Interviewer: The target is a DUF6285 domain-containing protein from Pseudomonadota, possibly just one domain of it.

Target sequence: MLGEPTAKQLVEATAGFLEKVAIPQLEGHAAFHARVAANVLAIVARELELGPAAADAEAERLAQLLGGDGPLDAQRRDLCARLTKGEMTLETPGLADHLLATAIDRVRIEQPNYGSFKRL

Starting minibinder: SKEKIALFLYLFNVLEEEGADDELEELLEKVFEEVFEESDKEELKFLFRLLFNRFYRFALSARSKGEDPDGLIKIFSKFFEKLFKKIFED

Folding the sequences together gives this model.
């Protein structure tokens, strides 16, 4: 059977076990670590769901900004190299928009509860 | 500003995922200082929560692999400590 259960489904099931069964029976350090582990699993599940589209969008924006194409990791390194050399700054057209769009995708994955950044 | 926070997050993600060199680390620290000085308390609390979650993920990974990615833990600790003091001691 191909693709079932998916990695996302396995992660969600494991997080559910921690939240509903394990954590209520634990105290002290064990409860704390289990709660953090459940939160980390929830992040991984959202990364599995949302990450591929976010990566594709990032690569597309980088290609437009940098005037090329290539794998995402190479484009990220190119952008960072231009930033460290001062060849690009927050005043560069399109850069701030790219950075904000990337941050929004990251927040959606890591902190979907919108405390400090509801209005991104 | 939101733009500098976004720049900080981008540089930090690249350092985390692609590895650091001295120039990237120096830029990241410079941008962090600017964000730290210019951001309001809500923005600093956001950064604190994000760094806490990432630090814990790294600590879990390091325990399971038996390795300590020196540069990342030191960088995490530096930023985390400054944010904690600003948020909870001011």
């Amino acid at each position: 059977m191909l693709g079932e259960p998916t990695a996302k489904q396995l992660v969600e099931a494991t997080a559910g076990f921690l939240e509903k069964v394990a954590i209520p029976q634990l105290e002290g350090h064990a409860a704390f670590h289990a709660r953090v582990a459940a939160n980390v699993l929830a992040i991984v599940a959202r990364e599995l769901e949302l990450g591929p589209a976010a990566a594709d969008a990032e690569a597309e924006r980088l290609a437009q900004l940098l005037g090329g194409d290539g794998p995402l990791d190479a484009q990220r390194r190119d952008l960072c190299a231009r930033l460290t050399k001062g060849e690009m700054t927050l005043e560069t057209p399109g850069l701030a928009d790219h950075l904000l769009a990337t941050a929004i995708d990251r927040v959606r994955i890591e902190q979907p509860n919108y405390g400090s950044f509801k209005r991104l | 500003s939101k733009e500098k926070i976004a720049l900080f997050l981008y540089l930090f993600n690249v350092l985390e995922e692609e590895g650091a060199d001295d120039e990237l680390e120096e830029l990241l620290e410079k941008v962090f200082e600017e964000v730290f000085e210019e951001s309001d308390k809500e923005e600093l609390k956001f950064l604190f929560r994000l760094l806490f979650n990432r630090f814990y993920r790294f600590a879990l990974s390091a325990r399971s692999k038996g390795e300590d990615p020196d540069g990342l833990i030191k960088i995490f600790s530096k930023f985390f400590e400054k944010l904690f003091k600003k948020i909870f001691e001011d």

Designer: The structures, and every verdict on whether a change helps, harms or preserves binding, are computed rather than measured.

Interviewer: What happens with Y10F, E42D, F46L and R49K in the binder?

Designer: Together they are predicted to boost binding, and this becomes the working design. On helix 1, Tyr10 hydrogen-bonds to the target's Glu58. Phe10, lacking the hydroxyl, keeps Leu79 and Leu99 but trades Glu58, His98 and Thr102 for Arg76, Cys80 and Leu83. On helix 3, Leu46 retains the target's Val107 and Gln111 and adds Tyr114 and Phe117. Asp42 stays marginal, and Lys49 still meets Gln111. Better hydrophobic fit is plausible, though this variant cannot apportion the credit.

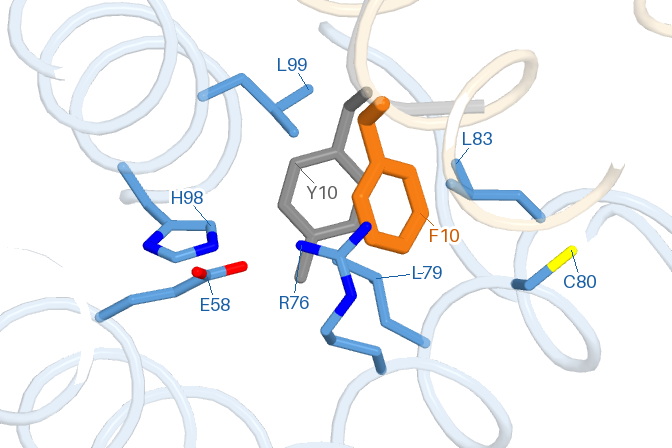
Y10F near the target's Glu58, Leu79, Leu83 and Leu99, with the old side chain gray, the new one orange and target residues blue. Dashes in these pictures mark polar contacts in a single prediction; the description keeps to bonds found in a majority of the models.

Interviewer: How about E3G, V14L, E18Y and D42S?

Designer: Computed binding goes down, so they are dropped. On helix 1, Gly3 has no side chain to rest against the target's Ala96 and Leu100, and Tyr18 touches Asp73 and Arg77 but forfeits the glutamate's salt bridge to Arg77. Leu14 adds the target's Arg76, while Ser42 remains peripheral. Either loss could contribute.

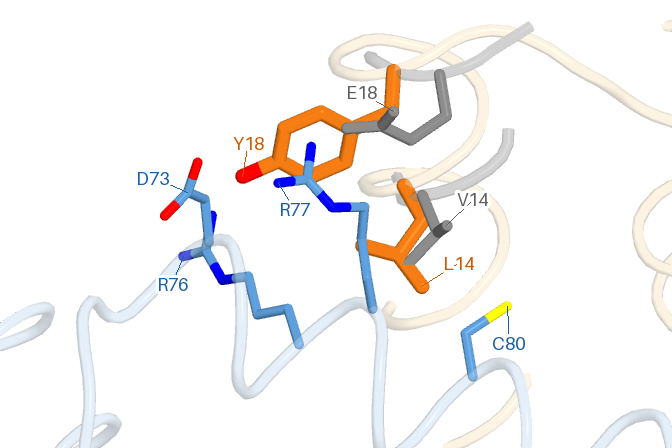
E18Y and V14L with the target's Asp73, Arg76, Arg77 and Cys80.

Interviewer: And N13Y, on helix 1?

Designer: It is predicted to be neutral. Asn13 only grazes the target's Arg76, whereas the tyrosine lies against Arg106. Salt bridges appear elsewhere too, but bring no overall advantage, and Asn13 stays.

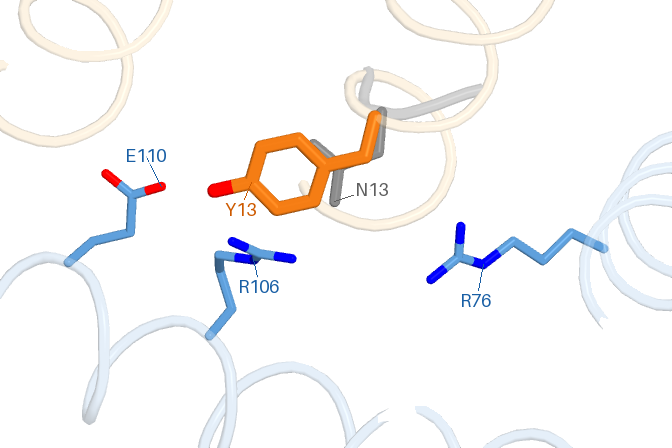
N13Y among the target's Arg76, Arg106 and Glu110.

Interviewer: What does R54S do on helix 3?

Designer: The modelled interaction gets stronger, and Ser54 joins the working design. Arg54 forms a salt bridge with the target's Glu110, but also brings its positive charge close to Arg106. The small, uncharged serine hydrogen-bonds to Arg106 instead. I infer that relieving the repulsion is worth more than the lost bridge.

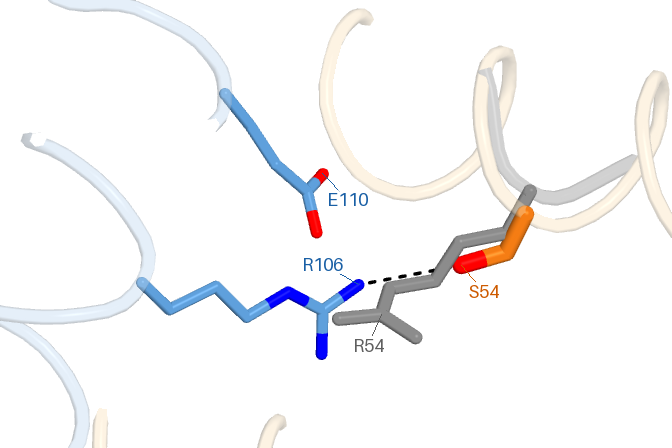
R54S beside the target's Arg106 and Glu110.

Interviewer: Suppose L46F restores the original phenylalanine.

Designer: That variant ranks lower, so Leu46 stays. The ring gains a backbone hydrogen bond with the target's Gln111 but loses Phe117. Further along helix 3, the binder's Asn53, Ser54 and Arg57 lose their polar links to Glu110, Arg106 and Glu47, respectively. The bulkier ring may seat the helix less well, which suggests leucine contributed to the first variant's gain.

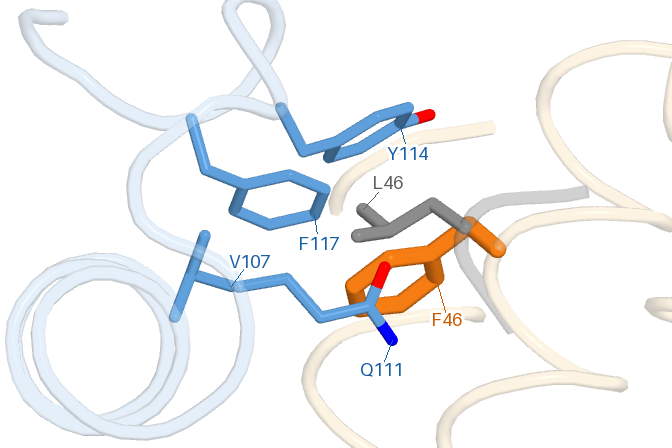
L46F with the target's Val107, Gln111, Tyr114 and Phe117.

Interviewer: What about K2V, V14I, S54D and Y56V together?

Designer: Computed binding holds steady, and none is adopted. Val2 keeps the target's Phe117 and adds Leu100, but gives up a hydrogen bond to the Arg119 backbone. Ile14 adds Arg76. Asp54 pairs with the target's Arg106 while approaching the like-charged Glu110, mirroring arginine's conflict. Val56 largely surrenders the tyrosine's contact with Val36 and Val40. Gains and losses may cancel.

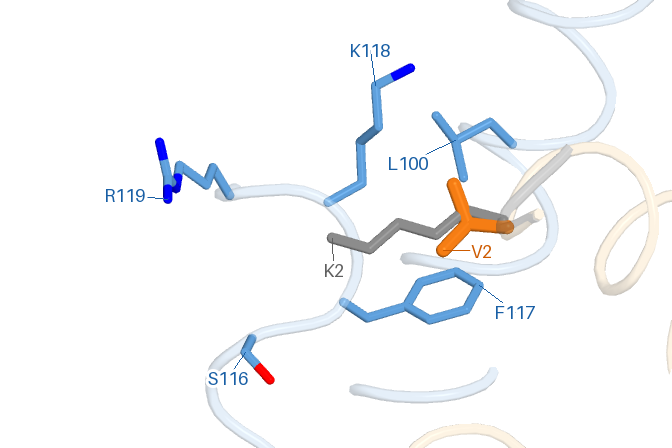
K2V near the target's Leu100, Phe117 and Arg119.

Interviewer: Does E43Q matter, on helix 3?

Designer: It ranks about the same, and Glu43 is retained. The glutamate merely brushes the target's Tyr114, and glutamine is similarly tentative with Tyr114, Arg119 and Leu120. Charge seems unimportant at this fringe.

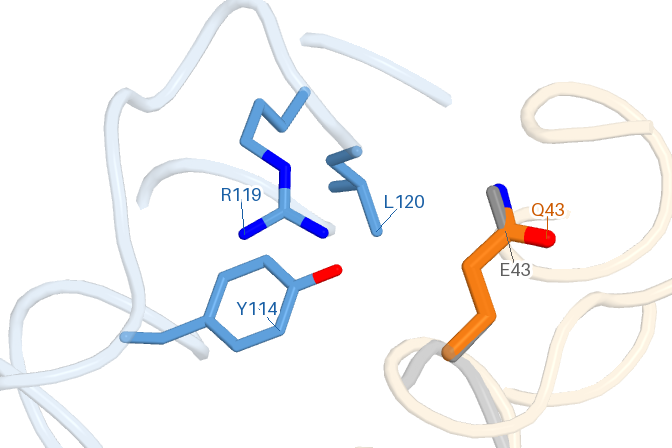
E43Q with the target's Tyr114, Arg119 and Leu120.

Interviewer: And K2L, at the start of helix 1?

Designer: The swap is predicted to be neutral, leaving Lys2 in place. Leucine loses both the contact with the target's Phe117 and the hydrogen bond to Arg119's backbone, and only skims Leu100. Those lysine contacts appear dispensable.

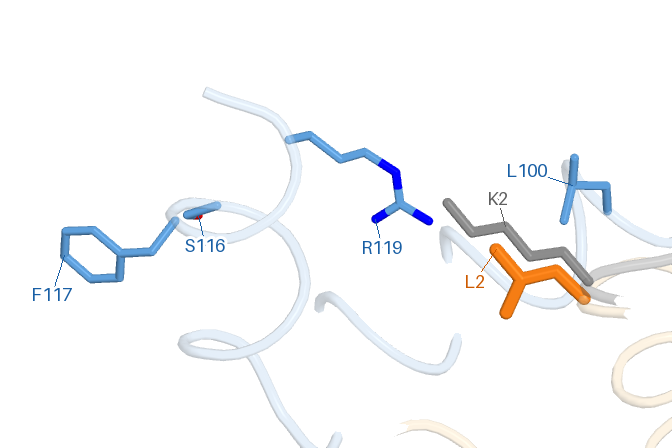
K2L near the target's Leu100, Phe117 and Arg119.

Interviewer: How does N13Y fare now that Ser54 is present?

Designer: Again the modelled interaction is essentially unchanged, so Asn13 remains. Here the asparagine hydrogen-bonds to the target's Arg76, and tyrosine exchanges that for contact with Arg106. The binder's Glu17 gains salt bridges to both arginines, while Ser54 and Arg57 lose their polar links. It looks like an even trade.

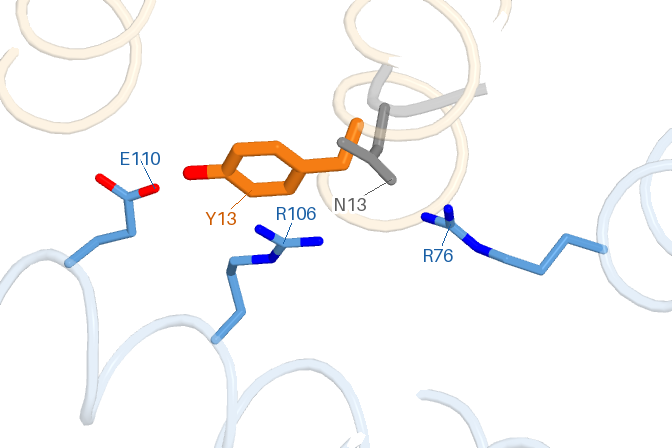
N13Y in the Ser54 background, with the target's Arg76, Arg106 and Glu110.

Interviewer: What comes of K4E, L9M, F10D and V14A, all on helix 1?

Designer: Computed binding falls sharply, and the variant is discarded. It has no reliable bound arrangement, so I cannot describe new contacts. In the working design, Lys4 and Leu9 hardly engage the target, Val14 touches Cys80, and Phe10 nestles among Leu79, Leu83 and Leu99. Putting a charged aspartate in that oily patch is my main suspect, although it is not isolated.

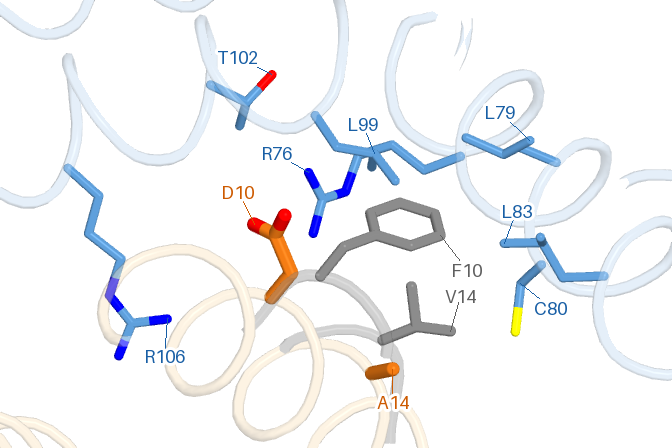
F10D and V14A laid onto the earlier design's pose, near the target's Leu79, Cys80, Leu83 and Leu99.

Interviewer: What if K49R brings back the arginine on helix 3?

Designer: Predicted binding is preserved, and Lys49 stays. Both long, positive side chains lean on the target's Gln111, so this position probably contributed little to the first variant's gain.

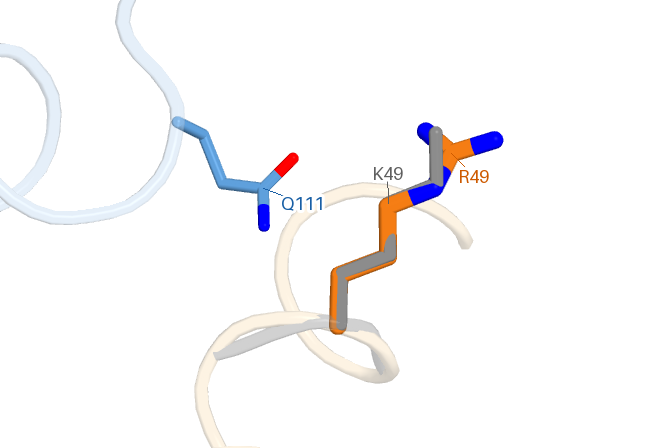
K49R beside the target's Gln111.

Interviewer: Take L24E, L50I, F52K and N53G.

Designer: This set is predicted to diminish binding and is not kept. On helix 2, Glu24 holds the target's Thr84 but loses Cys80. On helix 3, Ile50 makes only glancing contacts where leucine rested on Glu110. Lys52 lets go of the target's Val36, and Gly53 loses both Ile43 and the hydrogen bond to Glu110. Glycine can also destabilize a helix, but no single swap can be blamed.

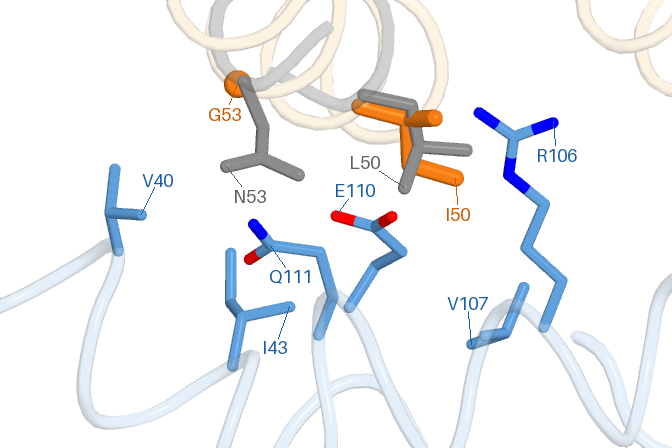
L50I and N53G near the target's Ile43, Arg106, Val107 and Glu110.

Interviewer: What about L7K alone?

Designer: The modelled interaction gets weaker, so Leu7 is retained. From helix 1, it sits against the target's Leu83, Leu90 and Leu99. Lysine's carbon chain still reaches Leu90 and Leu99 but misses Leu83, and its charge probably suits this nonpolar cluster poorly.

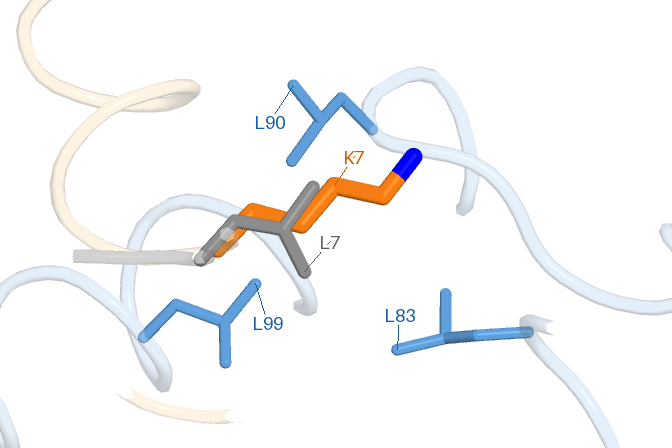
L7K among the target's Leu83, Leu90 and Leu99.

Interviewer: And E43L?

Designer: It ranks level with the working design, which keeps Glu43. Leucine is as loosely associated with the target's Tyr114 as glutamate is. The binder's neighboring Asp42 gains a hydrogen bond to that tyrosine, without a net benefit.

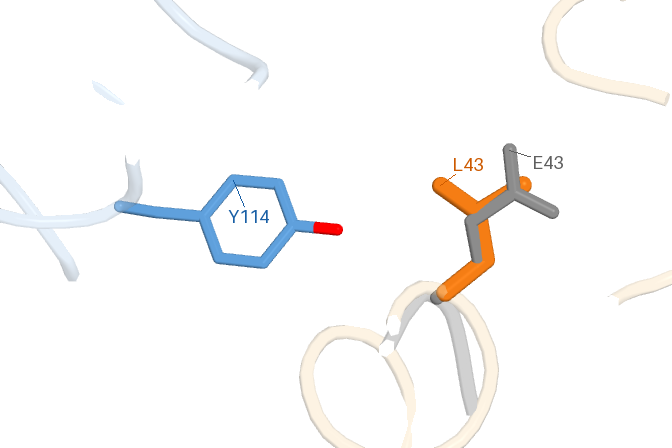
E43L beside the target's Tyr114.

Interviewer: How does L27V do on helix 2?

Designer: Computed binding stays much the same, and the swap is not adopted. Leu27 spans the target's Leu83 and Thr84, while the shorter valine reaches only Thr84. Touching Leu83 from here seems optional.

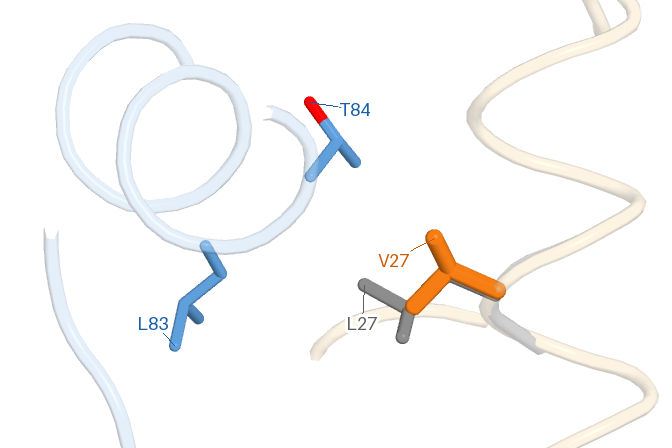
L27V with the target's Leu83 and Thr84.

Interviewer: What is the effect of L9M, D42M, L46T and Y56V?

Designer: The combination is predicted to be deleterious and is set aside. Met9 settles against the target's Ala103 and Arg106, and Met42 stays marginal. Thr46 hydrogen-bonds to the target's Ser116 and keeps Phe117, but loses Val107, Gln111 and Tyr114. Val56 again withdraws from the Val36 and Val40 patch. Since Y56V also appears in a neutral variant, I suspect the smaller, polar residue at 46, without being able to separate the effects.

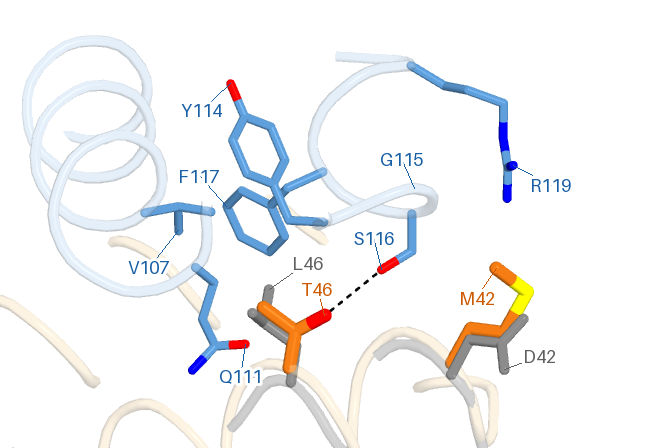
L46T and D42M near the target's Val107, Gln111, Tyr114, Ser116 and Phe117.

Interviewer: And L27M?

Designer: Its predicted effect is neutral, so Leu27 stays. Methionine covers the target's Leu83 and Thr84 just as leucine does, consistent with a position that accepts various aliphatic shapes.

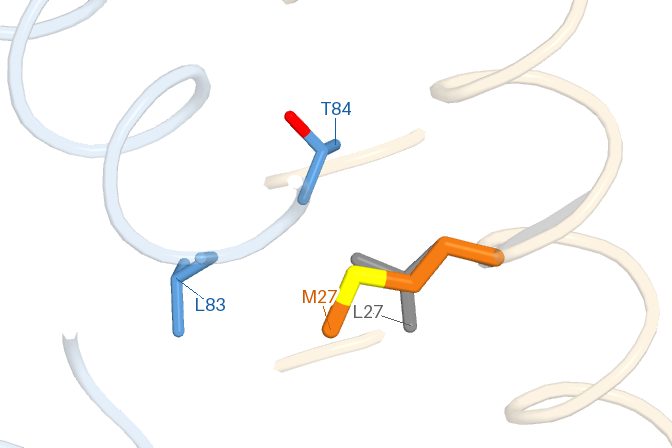
L27M against the target's Leu83 and Thr84.

Interviewer: What about V14E on helix 1?

Designer: The modelled interaction is about as strong as before, and Val14 is kept. Glutamate maintains contact with the target's Cys80 and forms a salt bridge with Arg76, but the binder's Asn13 loses its hydrogen bond to that arginine. One polar interaction may simply replace another.

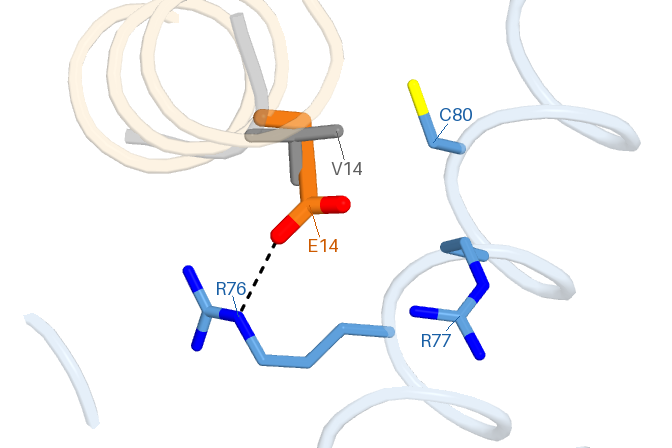
V14E with the target's Arg76, Arg77 and Cys80.

Interviewer: Which design comes out best overall?

Designer: The working design carrying Y10F, E42D, F46L, R49K and R54S. It ranks higher than the start, and its interface is predicted with confidence.

Final sequence: SKEKIALFLFLFNVLEEEGADDELEELLEKVFEEVFEESDKDELKLLFKLLFNSFYRFALSARSKGEDPDGLIKIFSKFFEKLFKKIFED

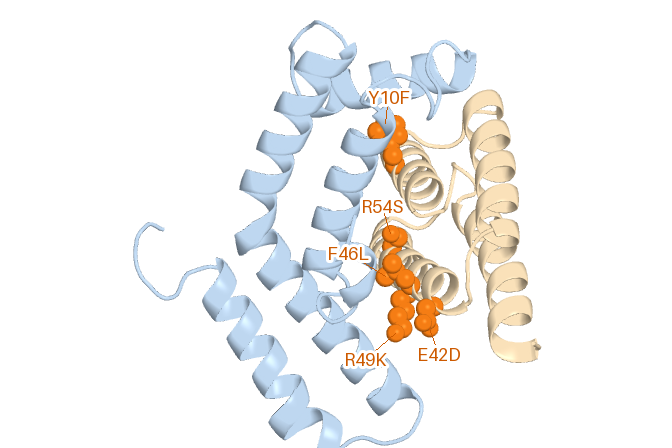
The whole final complex, with the target pale blue, the binder pale orange and side chains that differ from the start as orange spheres.

Interviewer: So what does this target want from a binder?

Designer: The predictions favor a hydrophobic face on helix 1, with the binder's Leu7 and Phe10 against the target patch formed by Leu79, Leu83, Leu90 and Leu99. On helix 3, they favor leucine at 46, fitting among the target's Val107, Gln111, Tyr114 and Phe117, and a small polar residue such as serine at 54, beside Arg106. Single swaps support the choices at 7, 46 and 54, while the case for Phe10 rests on combinations.

Grouped swaps also tentatively favor keeping the binder's Glu3, its Glu18 opposite the target's Arg77, and the supporting contacts of Leu24, Leu50, Phe52 and Asn53. Binder positions 2, 13, 14, 27, 43 and 49 tolerate the single swaps tried, and an extra contact there does not guarantee stronger predicted binding.

The things to avoid are charge in the leucine-rich patch, phenylalanine or possibly threonine at binder position 46, and arginine at 54, crowding the target's Arg106.